# A nanobody against the molybdenum cofactor carrier

The target was the molybdenum cofactor carrier: MSLLLRKIISGGQTGADMGALVSARELRIESGGVAPKGWLTEIGPQEALLRSFGLLECEEDGYPARTRRNVIDSDGTLVIGPYRSGGTRLTVETAAQFHKPLFLVPCPDPPNAAPDPVYVDRFRTWLDHHSIQVLNVAGSRESQTSGIEEFTHAFLVVALGSAHH

The starting nanobody, numbered sequentially along its chain, was: DVQLVESGGGLVQAGGSLRLSCAASGFTFSSHFMYWGRQAPGKGREWVSGIGGSGNSPAYASSVKGRFTISRDNAKNTLYLQMNNLKPEDTALYYCARFNRGPNRGVYWGQGTQVTVSS

Structure prediction before any mutation:
Amino acid sequence: MSLLLRKIISGGQTGADMGALVSARELRIESGGVAPKGWLTEIGPQEALLRSFGLLECEEDGYPARTRRNVIDSDGTLVIGPYRSGGTRLTVETAAQFHKPLFLVPCPDPPNAAPDPVYVDRFRTWLDHHSIQVLNVAGSRESQTSGIEEFTHAFLVVALGSAHH
Amino acid sequence: DVQLVESGGGLVQAGGSLRLSCAASGFTFSSHFMYWGRQAPGKGREWVSGIGGSGNSPAYASSVKGRFTISRDNAKNTLYLQMNNLKPEDTALYYCARFNRGPNRGVYWGQGTQVTVSS
């Protein structure tokens, strides 16, 4: 079916955030989002890299402000990995508060496992059901879940790569 | 240096089979998710299949599911694509690829091998 999705956004952190941005580039889908003030990531400021993916700098300090902004500015959020604590919990709570659709994907096990076809098919159905045009992607940072960047990239490429946009 | 060298393409009649190979070198093959992609004449590159480092849970685009089988031999640093029941719309340049985590973040593609399916 034709895909309504036209933009993938994230907060620009390592791990799931970066995997989403790289997948958008490979799929020739527009990327963007809001990075923390100072372009912060766990490996330090990354202004040049994040600008190259079309991110903007948040006006407010800290990770929570840009996390909330990215949820609110999207049509729905994909979360990869654990979501019961930290910034990922904030993502889930913000989505609930603003009545934004949410789709949860568990961590890969082992870390280099292929995307589960059941979750890929359900994710495609979820995108169509909610008419998602702007997808926010959140999840673990790379230090928290080793290999999550590559997994997130693989998941999105598998899910979106055959839909020709 | 990273190298991905595809082989096994050729001309085949519809309904036929081919097996593609990708010889990998210059990196720890078993630690990477590997892809097959293809580019048909006049079209953009599309994803075909992928497989995790351990060889578990292979994934396929809907257009090839049930006809194509991805596999890997980590002892030989080789990725495979068995293509059965080939159709004219499978005609494309087939590429082996891996995710690149380094300064050139993105997907590293091989040079490709041509598959042509005649009706």

All structures and effects on binding here were computed, and none has been tested by experiment.

## CDR3 and the target's helices

The first variant carried Arg105→Gln in the nanobody's CDR3, and predicted binding was weaker. The arginine had lain against the target's Met18 and Val22 and formed a salt bridge with its Glu149. Glutamine is shorter and uncharged, so it probably gave up both reach and attraction to the acid, although the variant could not be placed reliably enough to confirm this. The starting design remained the reference, the best design so far and the basis for the next variant.

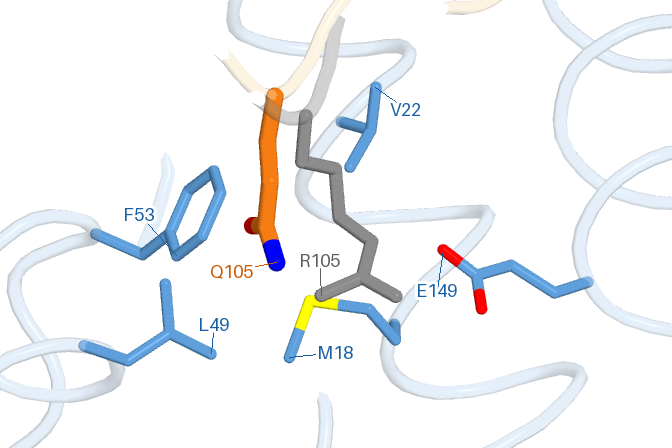
Arg105→Gln is laid onto the reference pose, with the old side chain in gray, the new one in orange and target residues, including Met18, Val22 and Glu149, in blue. The close-ups each come from a single predicted structure, whose polar contacts are dashed; some don't hold up in repeat predictions, and the text doesn't count them.

Next came Pro58→Thr in CDR2 together with Phe99→Tyr in CDR3, and predicted binding was much stronger. Like the phenylalanine, Tyr99 rested against the target's Val22, Glu149, Glu150 and His153, but it also made a hydrogen bond to Glu149. Thr58 only grazed the target's Ala114, where proline had made no steady contact.

Elsewhere, the binder's Ser31 and Ser57 gained hydrogen bonds to the target's loop at Asn112 and Ala114. Its Arg101 exchanged a salt bridge to target Glu150 for contact with Glu142, and its Tyr35 let go of target His153. The tyrosine hydroxyl offered an appealing explanation, but neither substitution was made alone, so the gain belonged to the pair. Both were carried into the new reference.

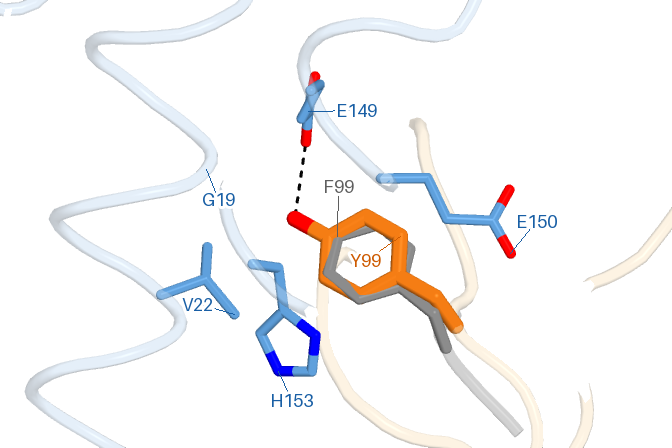
Phe99→Tyr is shown among the target's Val22, Glu149, Glu150 and His153.

Tyr99→Leu was predicted to be very harmful. Leucine touched the same target residues as tyrosine but could not hydrogen-bond to Glu149. The binder's Tyr35 regained target His153, while its Ser31 lost the bond to Asn112 and its Arg101 drew away from Glu142 and Glu149. Hydrophobic contact alone seemed insufficient at this partly polar site, and tyrosine stayed.

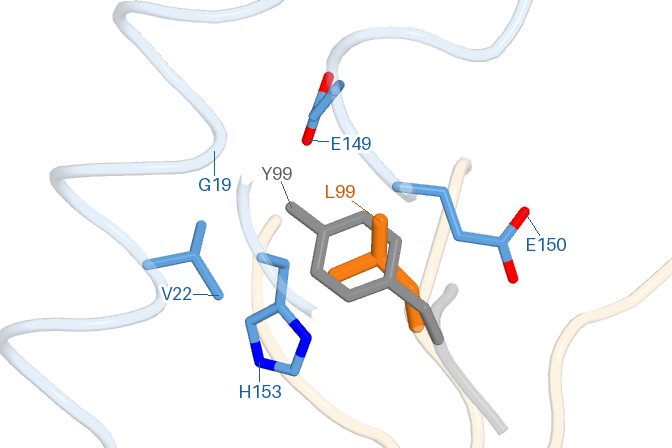
Tyr99→Leu appears beside the target's Val22, Glu149, Glu150 and His153.

With Phe33→Leu in CDR1 and Arg101→Tyr in CDR3, predicted binding was much weaker. In the reference, Phe33 had touched the target's Ala114, Pro115 and Ala154, while Arg101 lay against its Glu142 and Glu149, forming a salt bridge with the former. Removing a positive charge from such acidic surroundings was a plausible cost. However, the variant's placement was uncertain, and this pair alone could not separate the two effects. Neither substitution was kept.

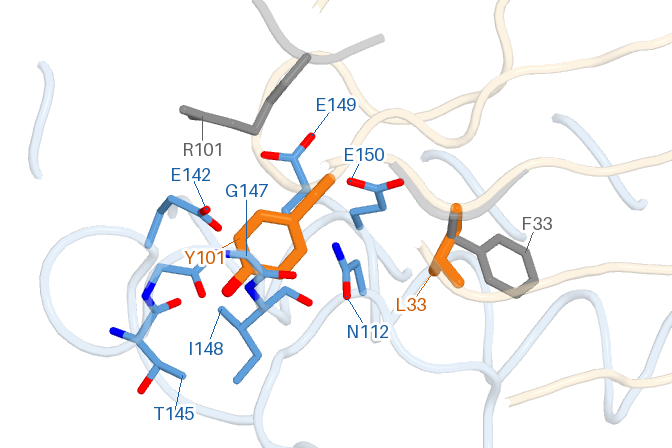
Phe33→Leu and Arg101→Tyr are laid onto the reference pose near the target's Asn112, Glu142, Glu149 and Glu150.

Tyr99→Leu then returned alongside Asn104→Ser, also in CDR3, and the combination was predicted to be very harmful. Asn104 had no stable contact with the target, and the variant gave no dependable binding geometry. Since leucine at 99 had already done badly alone, losing the tyrosine could have accounted for the result, leaving the serine's effect unknown.

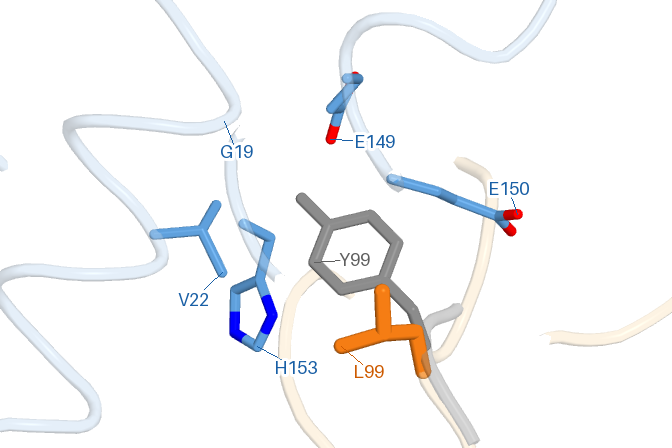
Tyr99→Leu, from the paired variant, is drawn with the target's Val22, Glu149, Glu150 and His153.

## The Glu26 edge, CDR2 and the helical face

Val107→Thr, near the end of CDR3, made predicted binding stronger. Valine had simply leaned against the target's Glu26, whereas threonine hydrogen-bonded to it through both side chain and backbone. The two residues have nearly the same shape, but threonine replaces a methyl with a hydroxyl, which probably made it a better neighbour for a carboxylate. Although the binder's Ala59 loosened its contact with target Val158, this variant became the reference, now carrying Thr58, Tyr99 and Thr107.

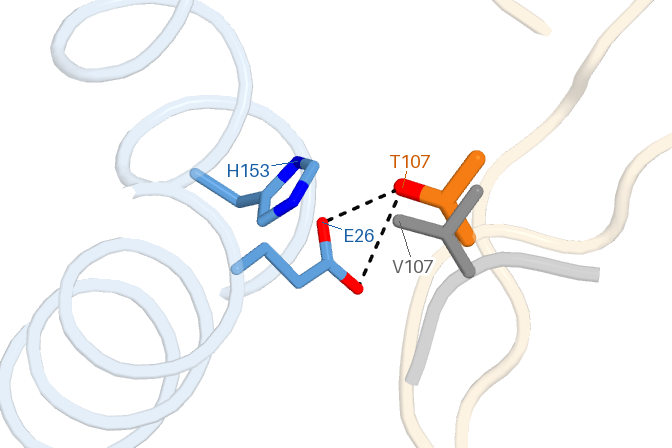
Val107→Thr is shown next to the target's Glu26 and His153.

In CDR2, Gly53→Ser was predicted to be harmful. Gly53 had made a backbone-to-backbone hydrogen bond with the target's Asn112, and serine preserved it. The binder's Phe33, Tyr35 and Ala59 even gained contacts, so the contacts did not explain the loss. Perhaps this turn favored a backbone shape that glycine adopts more easily. Glycine was retained.

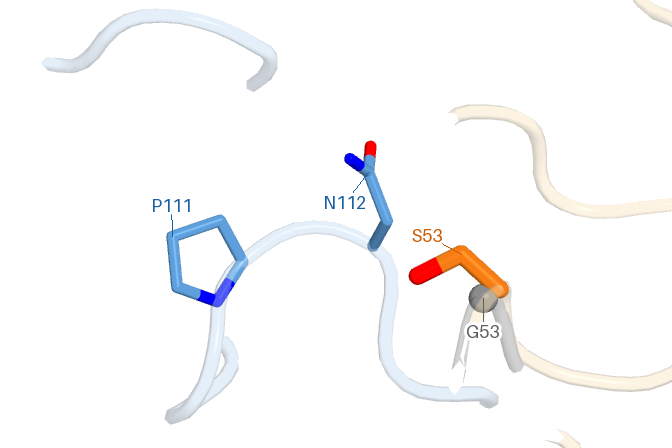
Gly53→Ser appears beside the target's Pro111 and Asn112.

Back in CDR3, Tyr99→Ser left predicted binding far weaker than that of the reference. Serine touched the target's Glu150 and hydrogen-bonded to its His153, but no longer reached Val22 or Glu149. A new contact between the binder's Arg101 and target Glu150 did not compensate. A hydroxyl as such was apparently not enough without the ring that filled the site and carried it out to Glu149.

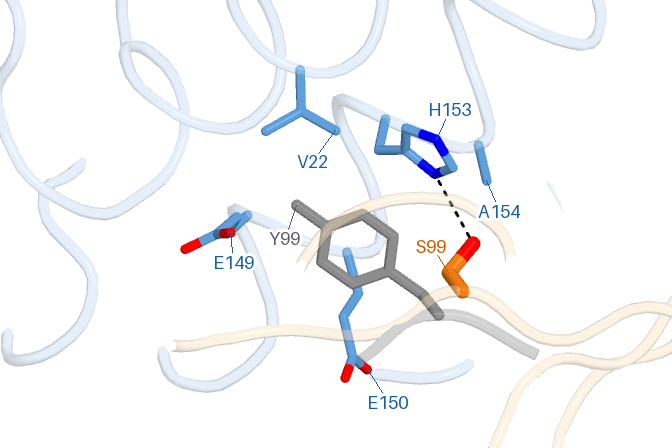
Tyr99→Ser is drawn among the target's Val22, Glu149, Glu150, His153 and Ala154.

Ala59→Phe in CDR2 was predicted to be harmless, though no real help. Alanine had only brushed the target's Ala114, Pro115 and Val158. Phenylalanine settled against Val158, and the binder's Tyr35 picked up target Ala154, but its framework residue Trp47 lost its own contact with Val158. It looked like one hydrophobic contact traded for another, and the reference kept alanine.

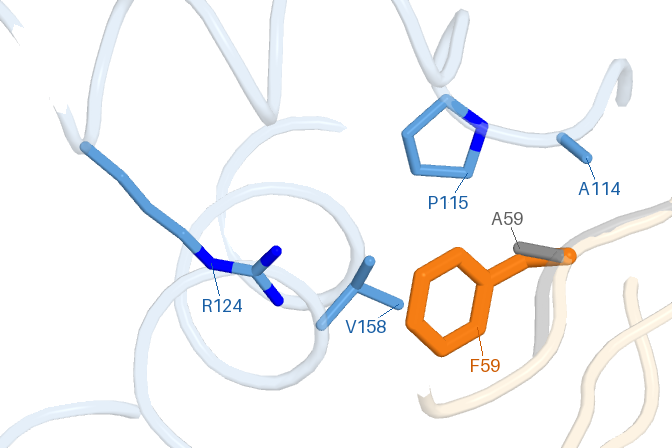
Ala59→Phe is shown with the target's Ala114, Pro115, Arg124 and Val158.

When Ser57→Phe in CDR2 was combined with Arg105→Lys in CDR3, predicted binding became much weaker. Ser57 had sat against the target's Ala114 and hydrogen-bonded to its backbone, which a phenylalanine side chain cannot do. Lysine preserved the charge at 105 but lacked the broad guanidinium group that had paired with target Glu149. Either substitution could have been responsible, and the modelled complex was too uncertain to say which. Both were dropped.

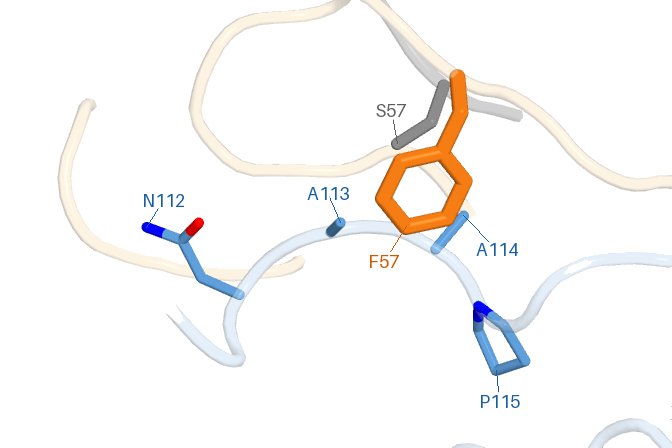
Ser57→Phe is laid onto the reference pose beside the target's loop from Asn112 to Pro115.

## The site between Val22 and His153

Predicted binding was far weaker with Tyr99→Pro. Proline stayed in touch with the target's Glu150 and His153 but lost Val22 and Glu149. Other binder residues shifted too: His32 and Tyr35 found hydrogen bonds to target Glu150 and Glu26, respectively, while Arg101 lost contact with Glu142 and Thr107 lost its backbone bond to Glu26. Besides being short, proline restricts the backbone, and it may have disturbed the set of CDR3.

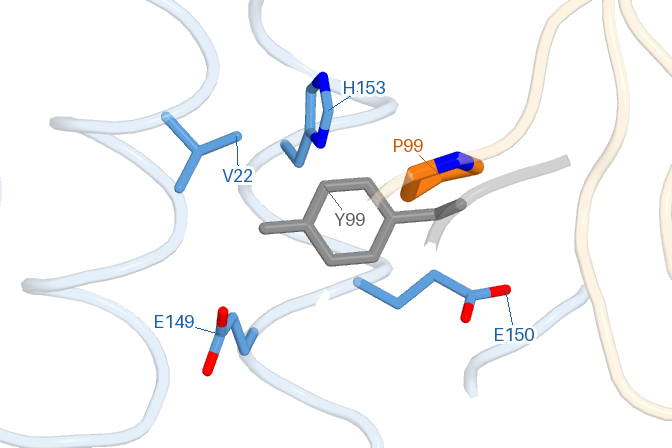
Tyr99→Pro appears with the target's Val22, Glu149, Glu150 and His153.

At the same position, Tyr99→Lys was predicted to be very harmful. We might have expected a positive charge to suit the target's Glu149 and Glu150, yet no trustworthy arrangement of the complex emerged. A flexible charged chain presumably could not replace a flat ring with a well-placed hydroxyl. The reference again kept tyrosine.

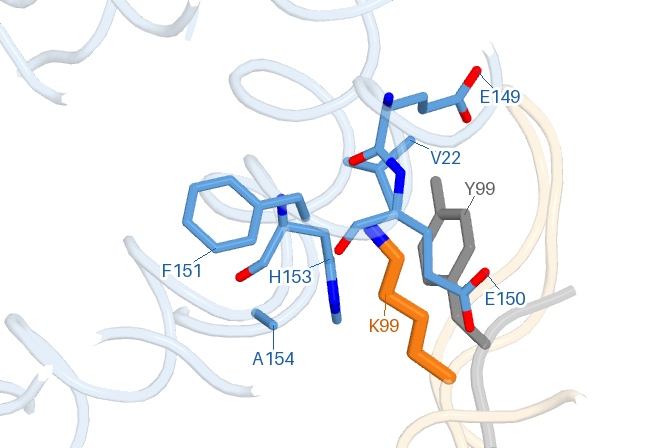
Tyr99→Lys is shown near the target's Val22, Glu149, Glu150 and His153.

## The Asn112 loop and the neighbouring helices

Gly52→Asp in CDR2 made predicted binding much weaker. Glycine had lain just within reach of the target's Asn112, Ala113 and Ala114. The aspartate variant could not be positioned with confidence, but a reasonable inference was that a charged side chain fitted poorly so close to that loop.

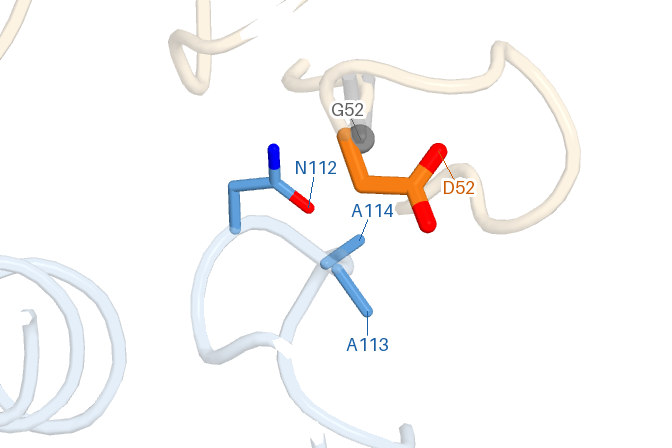
Gly52→Asp is laid onto the reference pose beside the target's Asn112, Ala113 and Ala114.

The following variant carried Gly52→Ser, which was also predicted to be very harmful. Serine made contact with the target's Ala113, while the binder's neighbouring Gly53 lost its backbone hydrogen bond to target Asn112. Because even a small neutral side chain was costly, lack of room or a need for glycine's flexibility fitted both results better than charge alone. Gly52 stayed, and its faint contacts had been a poor guide to its importance.

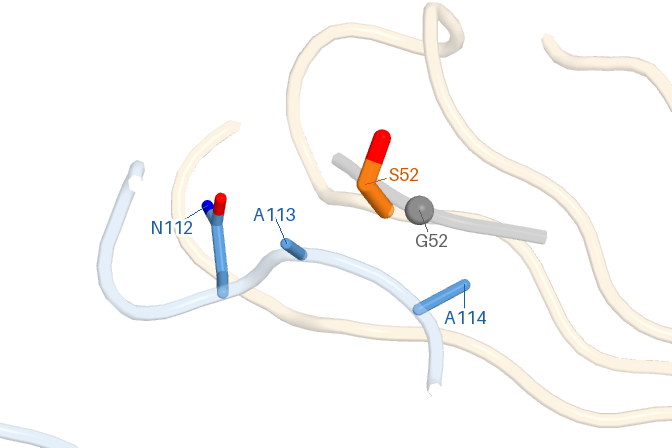
Gly52→Ser is drawn with the target's Asn112, Ala113 and Ala114.

Together, Tyr99→His and Thr107→Arg in CDR3 gave far weaker predicted binding. They replaced the residues that had hydrogen-bonded to the target's Glu149 and Glu26. Histidine has less reach than tyrosine, and arginine, though complementary in charge to Glu26, is much bulkier than threonine. Without a reliable structure or either substitution on its own, the loss could not be apportioned, and the reference stood.

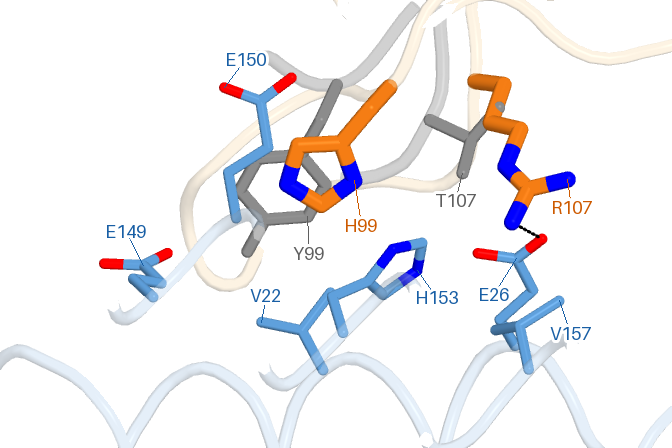
Tyr99→His and Thr107→Arg are shown with target residues including Val22, Glu26, Glu149 and His153.

Phe33→Leu, this time alone, left predicted binding about the same. Leucine held on to the target's Ala114 but gave up Pro115 and Ala154, and the binder's Tyr35 took up contact with Ala154. The aromatic ring thus seemed dispensable, which pointed to Arg101→Tyr, alone or in combination, as the likelier trouble in the earlier pair. With nothing gained, Phe33 remained.

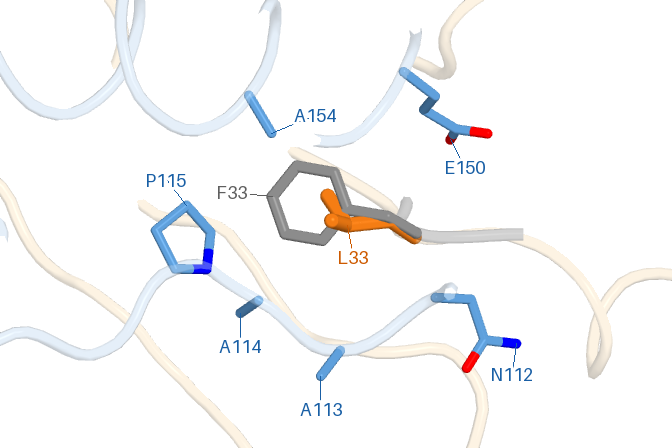
Phe33→Leu appears near the target's Ala114, Pro115, Glu150 and Ala154.

Pairing Phe33→Leu with Gly52→Met was predicted to be very harmful. The way this variant sat on the target was unresolved. Still, leucine had been tolerated alone, so suspicion fell on methionine beside the target's Asn112 loop, in keeping with the aspartate and serine results at 52. Neither substitution was adopted.

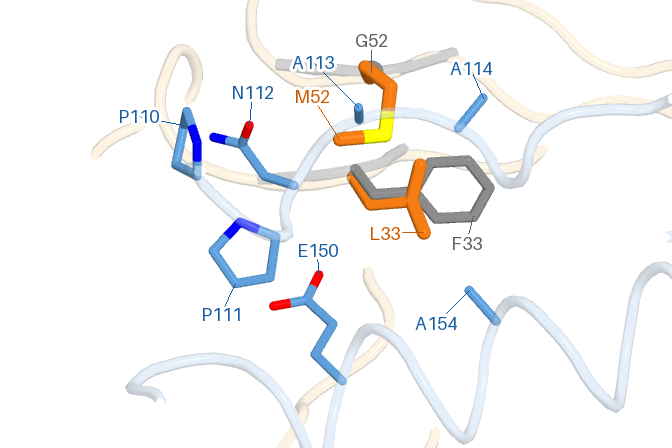
Phe33→Leu and Gly52→Met are laid onto the reference pose near the target's Asn112, Ala113, Ala114 and Ala154.

## The whole interface

The best design overall carried Pro58→Thr, Phe99→Tyr and Val107→Thr. Its interface was modelled with confidence, and its predicted binding was much stronger than that of the starting nanobody.

Its sequence was: DVQLVESGGGLVQAGGSLRLSCAASGFTFSSHFMYWGRQAPGKGREWVSGIGGSGNSTAYASSVKGRFTISRDNAKNTLYLQMNNLKPEDTALYYCARYNRGPNRGTYWGQGTQVTVSS

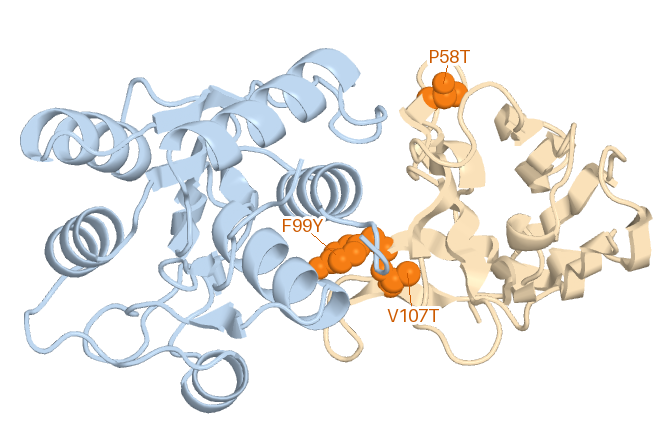
The final complex is shown with the target in pale blue, the binder in pale orange and the side chains that differ from the start as orange spheres.

So what did this target want from a binder? Along its acidic helical face, the predictions favored side chains that combined close contact with a polar group suited to glutamate. The clearest case was the binder's Tyr99, with its ring against target Val22 and His153 and its hydrogen bond to Glu149. Leucine, serine, proline and lysine were all poor replacements. Arginine was preferred to glutamine at 105, and threonine to valine at 107, opposite target Glu26. Arginine also looked worth keeping at 101, although that evidence came from a paired substitution and its salt-bridge partner varied, ending as Glu149.

At the target's loop, the predictions favored a close approach by small binder residues: glycine at 53 and especially at 52, with Ser31 and Ser57 supplying further hydrogen bonds. Hydrophobic contact came from the binder's Trp47, never varied, on target Val157 and Val158, and from position 33, where phenylalanine and leucine served about equally. Extra bulk at 59 brought no predicted gain. The changes to avoid, by these predictions, were adding side chains at glycines 52 and 53, removing positive charge from CDR3, and giving up the tyrosine at 99.